Interviewer: The target is an ArsR family transcriptional regulator from a Candidatus Woesearchaeota archaeon.

Target sequence: MINMNFHDEKTLFRTLFGDTPKIRVLEYLLEGRELDHSIGDIAEGAGINRVTLFRMWNEMGKAQIITHTRDIGNAKLYKLNVNNSYVKILVDLFDRIINVDFQEEKLKKKVLVQ

Starting binder: ETIEELIERMLEAYLEFRKRYREGYESGNPNTEELRQEFKQYRSEIKELRSEIRKLLEQELAEEEEEEKQ

This is the structural model for those sequences.
Amino acid sequence: MINMNFHDEKTLFRTLFGDTPKIRVLEYLLEGRELDHSIGDIAEGAGINRVTLFRMWNEMGKAQIITHTRDIGNAKLYKLNVNNSYVKILVDLFDRIINVDFQEEKLKKKVLVQ
Amino acid sequence: ETIEELIERMLEAYLEFRKRYREGYESGNPNTEELRQEFKQYRSEIKELRSEIRKLLEQELAEEEEEEKQ
């Protein structure tokens, strides 16, 4: 069941690159890049259904953006492949965007007050 | 609570989360259920703060539009 009414405010990251299932998955993985995650956790955290996630997963694996880490019972766990040079660039960009996103919210308040 | 205070809380939450994760990672096992719950709590907190900020911004924009009409 997809929750169509959940009030997930658009982040600057999703504004810049599009608020799509793939970008939501990347955002989740970037935020939690120190942990590995099950497919179920990723789909829930990104606010997408599992079928949508499965459609992109093979491509992301082939591009070495994600990596399998371990199995827990029947669940396979994955994380962002932080050893990939493209992923390292994405991590740096994401962290810079987060900082700008918070500062942009401050600027919006200053404009409103003026 | 003001919009600026809410934004500072978002930045503090992010920085604290990155610090705690880094410390857990350096201690040898960052993949604990405790750290996973902290990740989920951090994401929920950010969503709530962002939603509250947008609500306050919409209220301020509506008040400015009414003042401009007068």
């Amino acid at each position: 069941m997809i929750n169509m009414n959940f009030h997930d405010e658009k982040t600057l990251f999703r504004t810049l690159f599009g608020d799509t299932p793939k970008i939501r998955v990347l955002e989740y993985l970037l935020e939690g890049r120190e942990l590995d995650h099950s497919i179920g956790d990723i789909a829930e955290g990104a606010g997408i259904n599992r079928v949508t996630l499965f459609r992109m997963w093979n491509e992301m694996g082939k591009a070495q953006i994600i990596t399998h880490t371990r199995d827990i019972g029947n669940a396979k766990l994955y994380k962002l492949n932080v050893n990939n040079s493209y992923v390292k660039i994405l991590v740096d960009l994401f962290d810079r965007i987060i900082n700008v996103d918070f500062q942009e919210e401050k600027l919006k308040k200053k404009v409103l007050v003026q | 609570e003001t919009i600026e205070e809410l934004i500072e809380r978002m930045l503090e939450a992010y920085l604290e989360f990155r610090k705690r994760y880094r410390e857990g990672y350096e201690s040898g096992n960052p993949n604990t259920e405790e750290l996973r719950q902290e990740f989920k709590q951090y994401r929920s907190e950010i969503k709530e703060l962002r939603s509250e900020i947008r609500k306050l911004l919409e209220q301020e924009l509506a008040e400015e539009e009414e003042e401009e009409k007068q």

Designer: All structures and binding effects here are computed estimates that would need confirming by experiment.

Interviewer: What do E58R and E64K, in the binder's second helix, do to target engagement?

Designer: Engagement is predicted to strengthen, so this mutant becomes the baseline. E58 has no stable partner, whereas R58 forms a salt bridge with target D8. K64 gives up a faint touch on target L112 and V113. The new charge pair may help, but the changes come together, so neither gets sole credit.

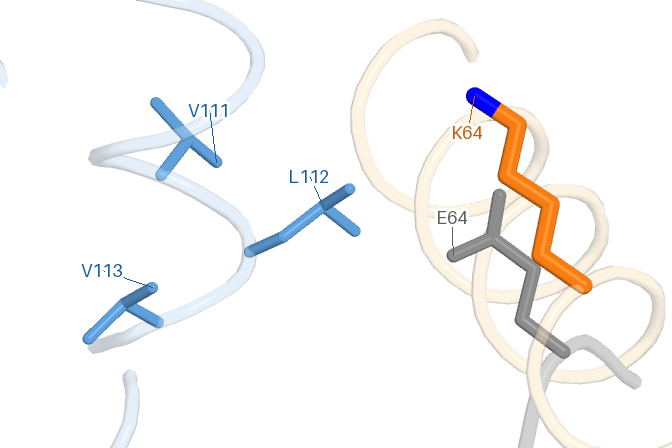
E64K beside target V111, L112 and V113, with the old side chain gray, the new one orange and target residues blue. Only one of the repeated predictions is pictured each time, with dashes for its possible hydrogen bonds; some don't hold up in repeat predictions, and the text doesn't count them.

Interviewer: What is the net effect of Y14V with R43Q?

Designer: A predicted loss. In the first helix, valine keeps Y14's contact with target F102 but loses I98 and the hydrogen bond to D95. In the second, glutamine trades R43's salt bridge to target E31 for a hydrogen bond and lets go of the G45 backbone. Shorter reach and lost charge are plausible causes.

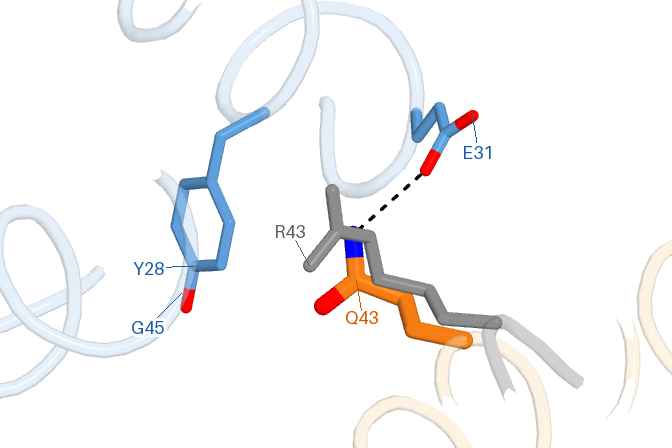
R43Q with target Y28, E31 and G45.

Interviewer: Suppose I claim that Y25V with F39H binds better. Do you agree?

Designer: Yes, far better by prediction, and both changes carry forward. V25 rests against target E34 and L35, where Y25 had no lasting contact in the baseline. H39 covers less of the target than phenylalanine, but stays against Y28 and E31 and adds a hydrogen bond to E31. A polar ring may suit that acidic neighbor, though the gain belongs to the pair.

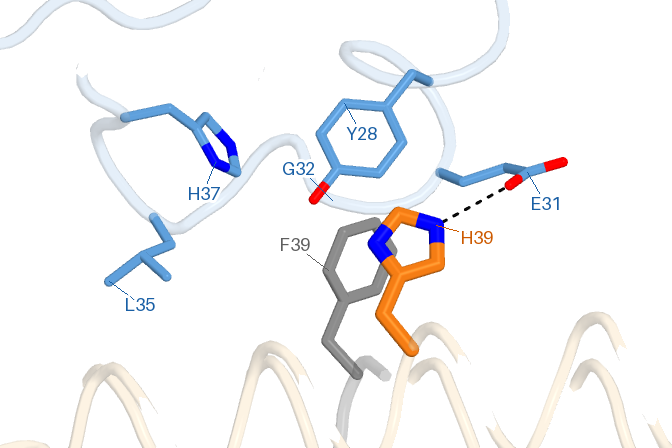
F39H with target Y28, E31, G32, L35 and H37.

Interviewer: Do R36K and R54Y, both in the second helix, push affinity up or down?

Designer: Down, in the prediction. K36 keeps the salt bridge to target D41 but loses the one to E44. Y54 exchanges a salt bridge with target E105 for hydrogen bonds to E105 and K108, and no longer bonds to the F6 backbone. Either change could be responsible.

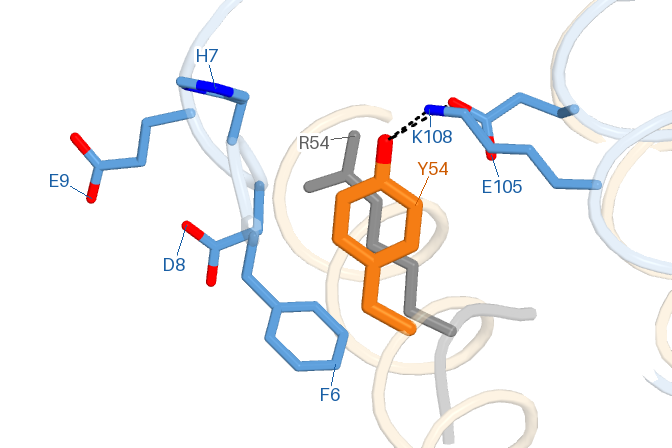
R54Y with target F6, D8, E105 and K108.

Interviewer: What would you expect from F17G with I53F?

Designer: Much weaker predicted engagement, with no reliable placement of the binder. In the baseline, F17 lies against target E31 and I53 against target E105. Glycine removes a side chain and tends to destabilize helices, while phenylalanine may crowd its site, but those are only inferences.

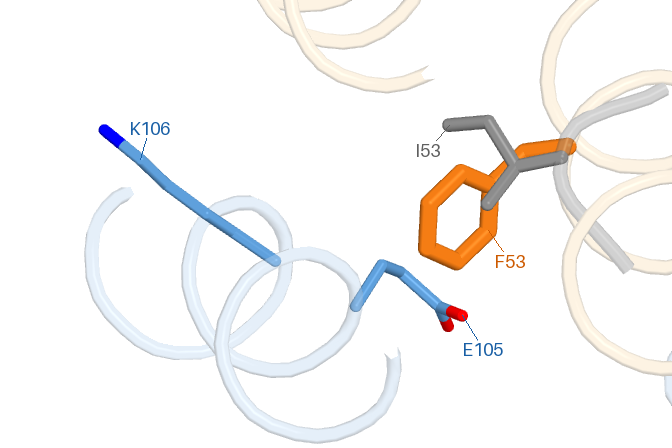
I53F laid onto the earlier design's pose, near target E105 and K106.

Interviewer: How does binding net out for R54Y with R58H?

Designer: As a computed loss. Y54 only leans on target F6, without arginine's backbone hydrogen bond there or its salt bridge to E105. H58 loses a marginal touch on target F6. Both mutants carrying Y54 fare worse, which casts suspicion on tyrosine without isolating it.

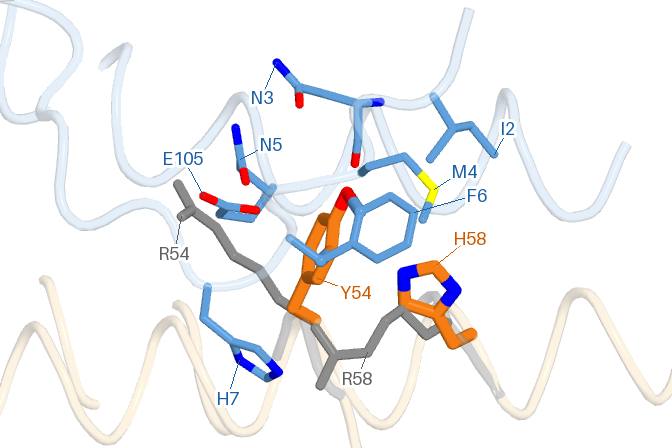
R54Y and R58H near target F6, H7 and E105.

Interviewer: Agree or disagree: R18L with L57S makes a better binder.

Designer: Disagree; it is predicted to be far worse, and no dependable bound arrangement emerges. R18, in the first helix, had bonded to the target's E31 backbone and paired with E34. L57, in the second, had nestled against target K108, K109 and L112. Leucine cannot make those polar bonds, and serine offers little hydrophobic surface, so both sites may suffer.

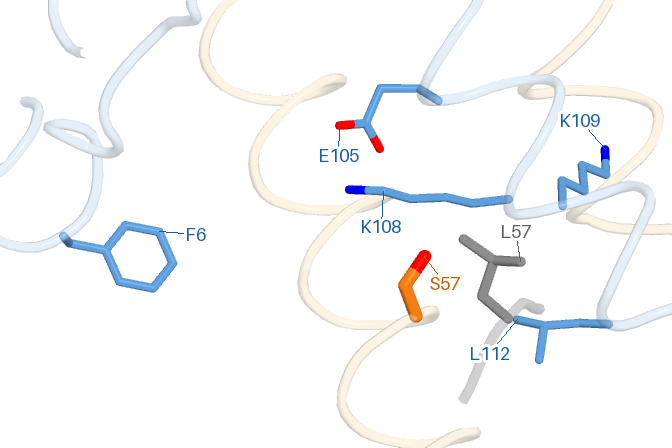
L57S with target K108, K109 and L112.

Interviewer: Which way do L35M, R36H and H39N move affinity?

Designer: Sharply down, as modelled, and the binder's position becomes uncertain. These second-helix residues all touch the target in the baseline: binder L35 meets target L35, R36 pairs with target D41 and E44, and H39 bonds to target E31. Losing charge and ring surface could matter, but I cannot apportion the blame.

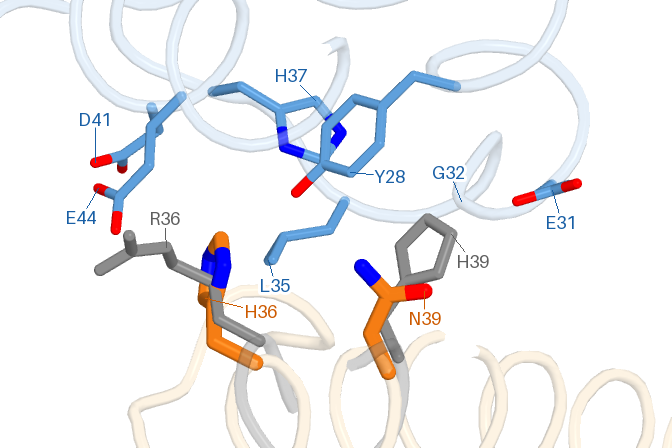
R36H and H39N laid onto the earlier design's pose, near target Y28, E31, D41 and E44.

Interviewer: What follows for engagement from I7T, L11Q and Y21M in the first helix?

Designer: It is predicted to strengthen, making this the new baseline. T7 keeps target K106 and gains F102, while leaving Q103 and E105. Q11 retains target F102 but drops N99. M21 shifts from target G32 and L35 to E34 and L35. Binder Y14 also regains target F102, and the binder's loop settles against target E34 and L35. A better overall fit may explain the gain.

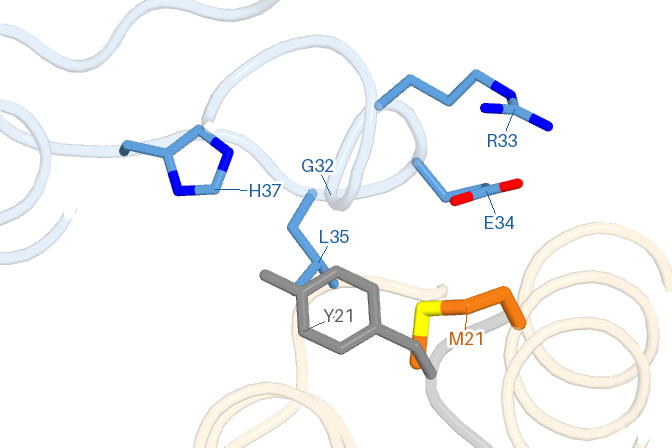
Y21M with target G32, E34 and L35.

Interviewer: And the net effect of R18Y with M21I?

Designer: A large predicted loss. Y18 only grazes target R33, giving up the E31 backbone bond and the E34 salt bridge. I21 keeps methionine's partners, although the binder's loop loses contacts with target E34, L35 and D36. The missing arginine is the more obvious suspect.

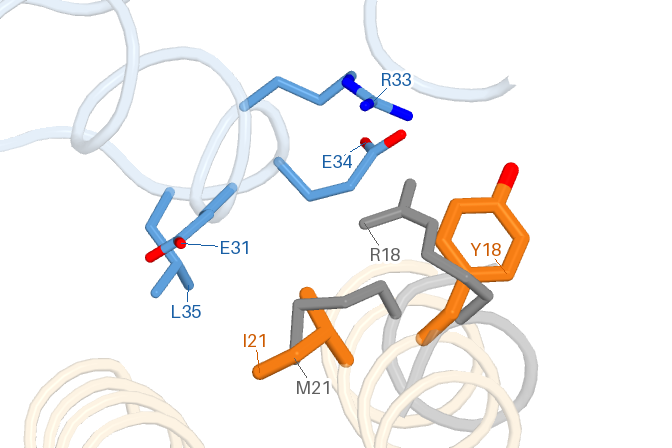
R18Y and M21I with target E31, R33, E34 and L35.

Interviewer: Say I claim that T32H with L61A improves binding.

Designer: The prediction disagrees; it binds worse. In the binder's loop, H32 reaches target L35 and hydrogen bonds to D36 and R70, where threonine had no stable contact. But its neighbors P30 and N31 lose their hold, so the new bonds may just displace old ones. A61, in the second helix, loses a slight touch on target L112.

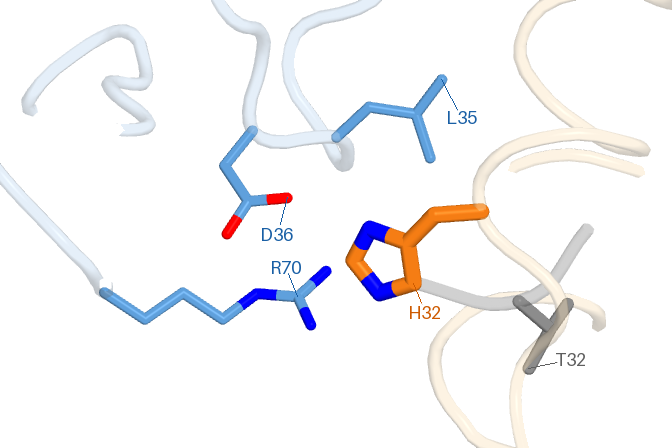
T32H with target L35, D36 and R70.

Interviewer: Is affinity up or down with T7V and R54A?

Designer: Neither, the prediction suggests, so the baseline stays. V7 keeps target F102 and K106 and adds E105. A54 touches target E9, giving up the K10 backbone bond and E105 salt bridge, but also escaping the like charge of K108. That bridge seems dispensable here, so its loss alone may not explain the tyrosine mutants.

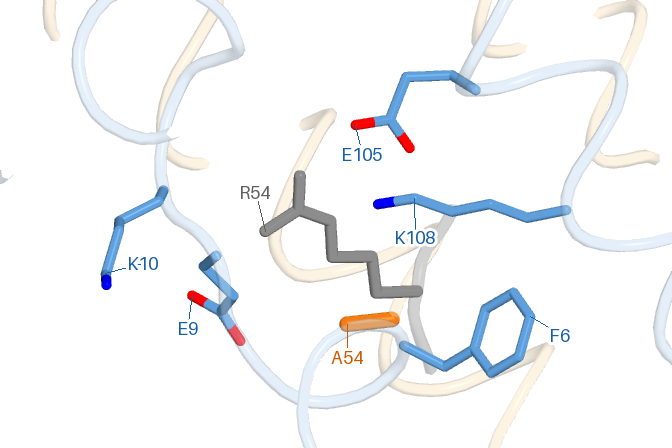
R54A with target E9, K10, E105 and K108.

Interviewer: What does T7V with S51A do to engagement?

Designer: Probably nothing, going by the prediction. Valine, similar in shape to threonine, meets the same target residues, F102 and K106. In the second helix, S51 only brushed target E9, so alanine has little to lose.

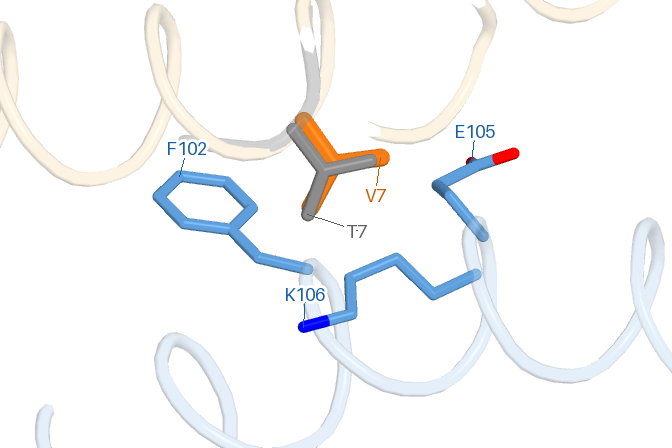
T7V with target F102, E105 and K106.

Interviewer: Where do E4D and E8D, early in the first helix, leave binding on balance?

Designer: With no net effect predicted, and neither is kept. The glutamates had no lasting partners. Binder D4 now touches target K106 and binder D8 forms a salt bridge with it, while binder L57 loses target L112. An exposed charge pair may simply be worth little.

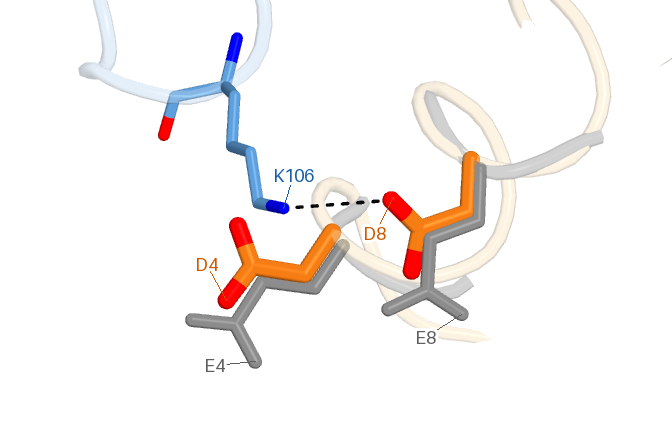
E4D and E8D with target K106.

Interviewer: Would you agree that R18Y with L57W binds better?

Designer: No, it is predicted to bind far worse. W57 keeps leucine's target partners, K108, K109 and L112. Y18 merely skims target R33 and D95, and binder H39, Y42 and R43 each lose an interaction with target E31. Every mutant replacing R18 falls steeply, which points to that arginine, though it never changes alone.

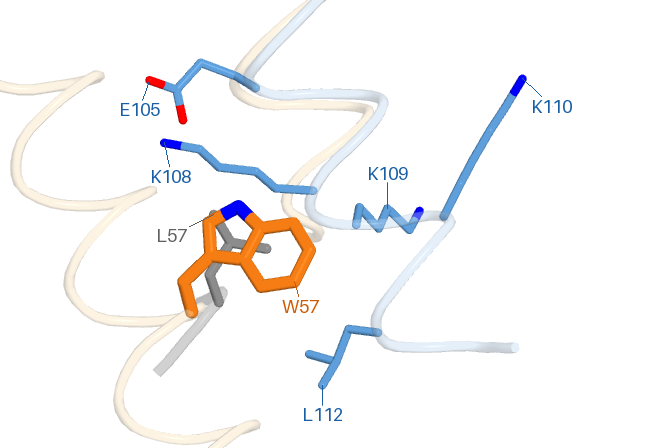
L57W with target K108, K109 and L112.

Interviewer: Do R50I and E60D, in the second helix, raise or lower affinity?

Designer: They lower it greatly in the model, and the binder shifts position. I50 keeps target E9 but loses T11 and the salt bridges to D101 and E105. D60 loses only faint contacts with target K109 and V113. Binder I3, T7 and M10 also lose target contacts, suggesting that R50 helps hold the whole arrangement.

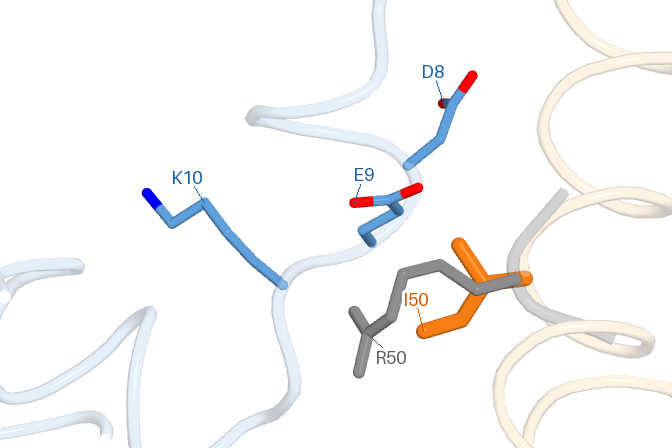
R50I near target D8, E9 and K10, with the old binder laid onto the new pose.

Interviewer: Which design comes out best overall?

Designer: The one combining I7T, L11Q, Y21M, Y25V, F39H, E58R and E64K. It is predicted to bind far better than the start, with a confidently modelled interface.

Final binder: ETIEELTERMQEAYLEFRKRMREGVESGNPNTEELRQEHKQYRSEIKELRSEIRKLLRQELAEKEEEEKQ

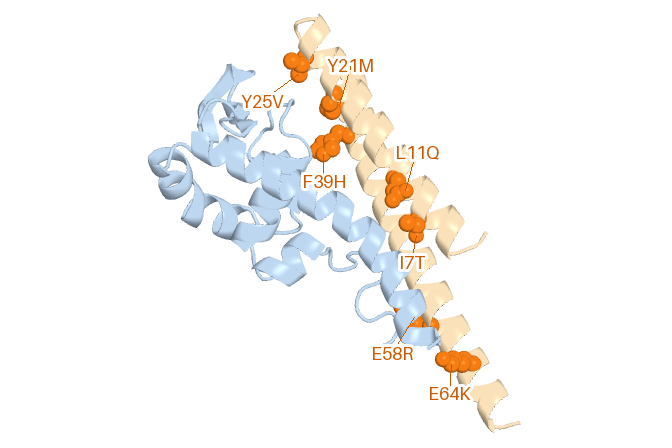
The whole final complex, with the target pale blue, the binder pale orange and side chains that differ from the start as orange spheres.

Interviewer: What does this target want from a binder?

Designer: The predictions favor arginines facing its acidic patches: binder R18 at target E31 and E34, R43 at E31, and R50 at D101 and E105. They also favor binder H39 as a polar ring beside target E31, and Y14 reaching target D95 while covering I98 and F102.

Nonpolar contacts fill in the rest, with binder M21 and V25 at the target's E34 and L35 loop, M10 at F102, and L57 along K108, K109 and L112. Binder position 7 accepts threonine or valine, and position 54 tolerates alanine.

The predictions argue against replacing R18, R43 or R50 with uncharged residues, putting tyrosine at 54, combining glycine at 17 with phenylalanine at 53, or disturbing the binder's loop and positions 35, 36 and 39. Extra contacts do not guarantee a predicted gain, and because every mutant combines changes, each single-position preference remains an inference.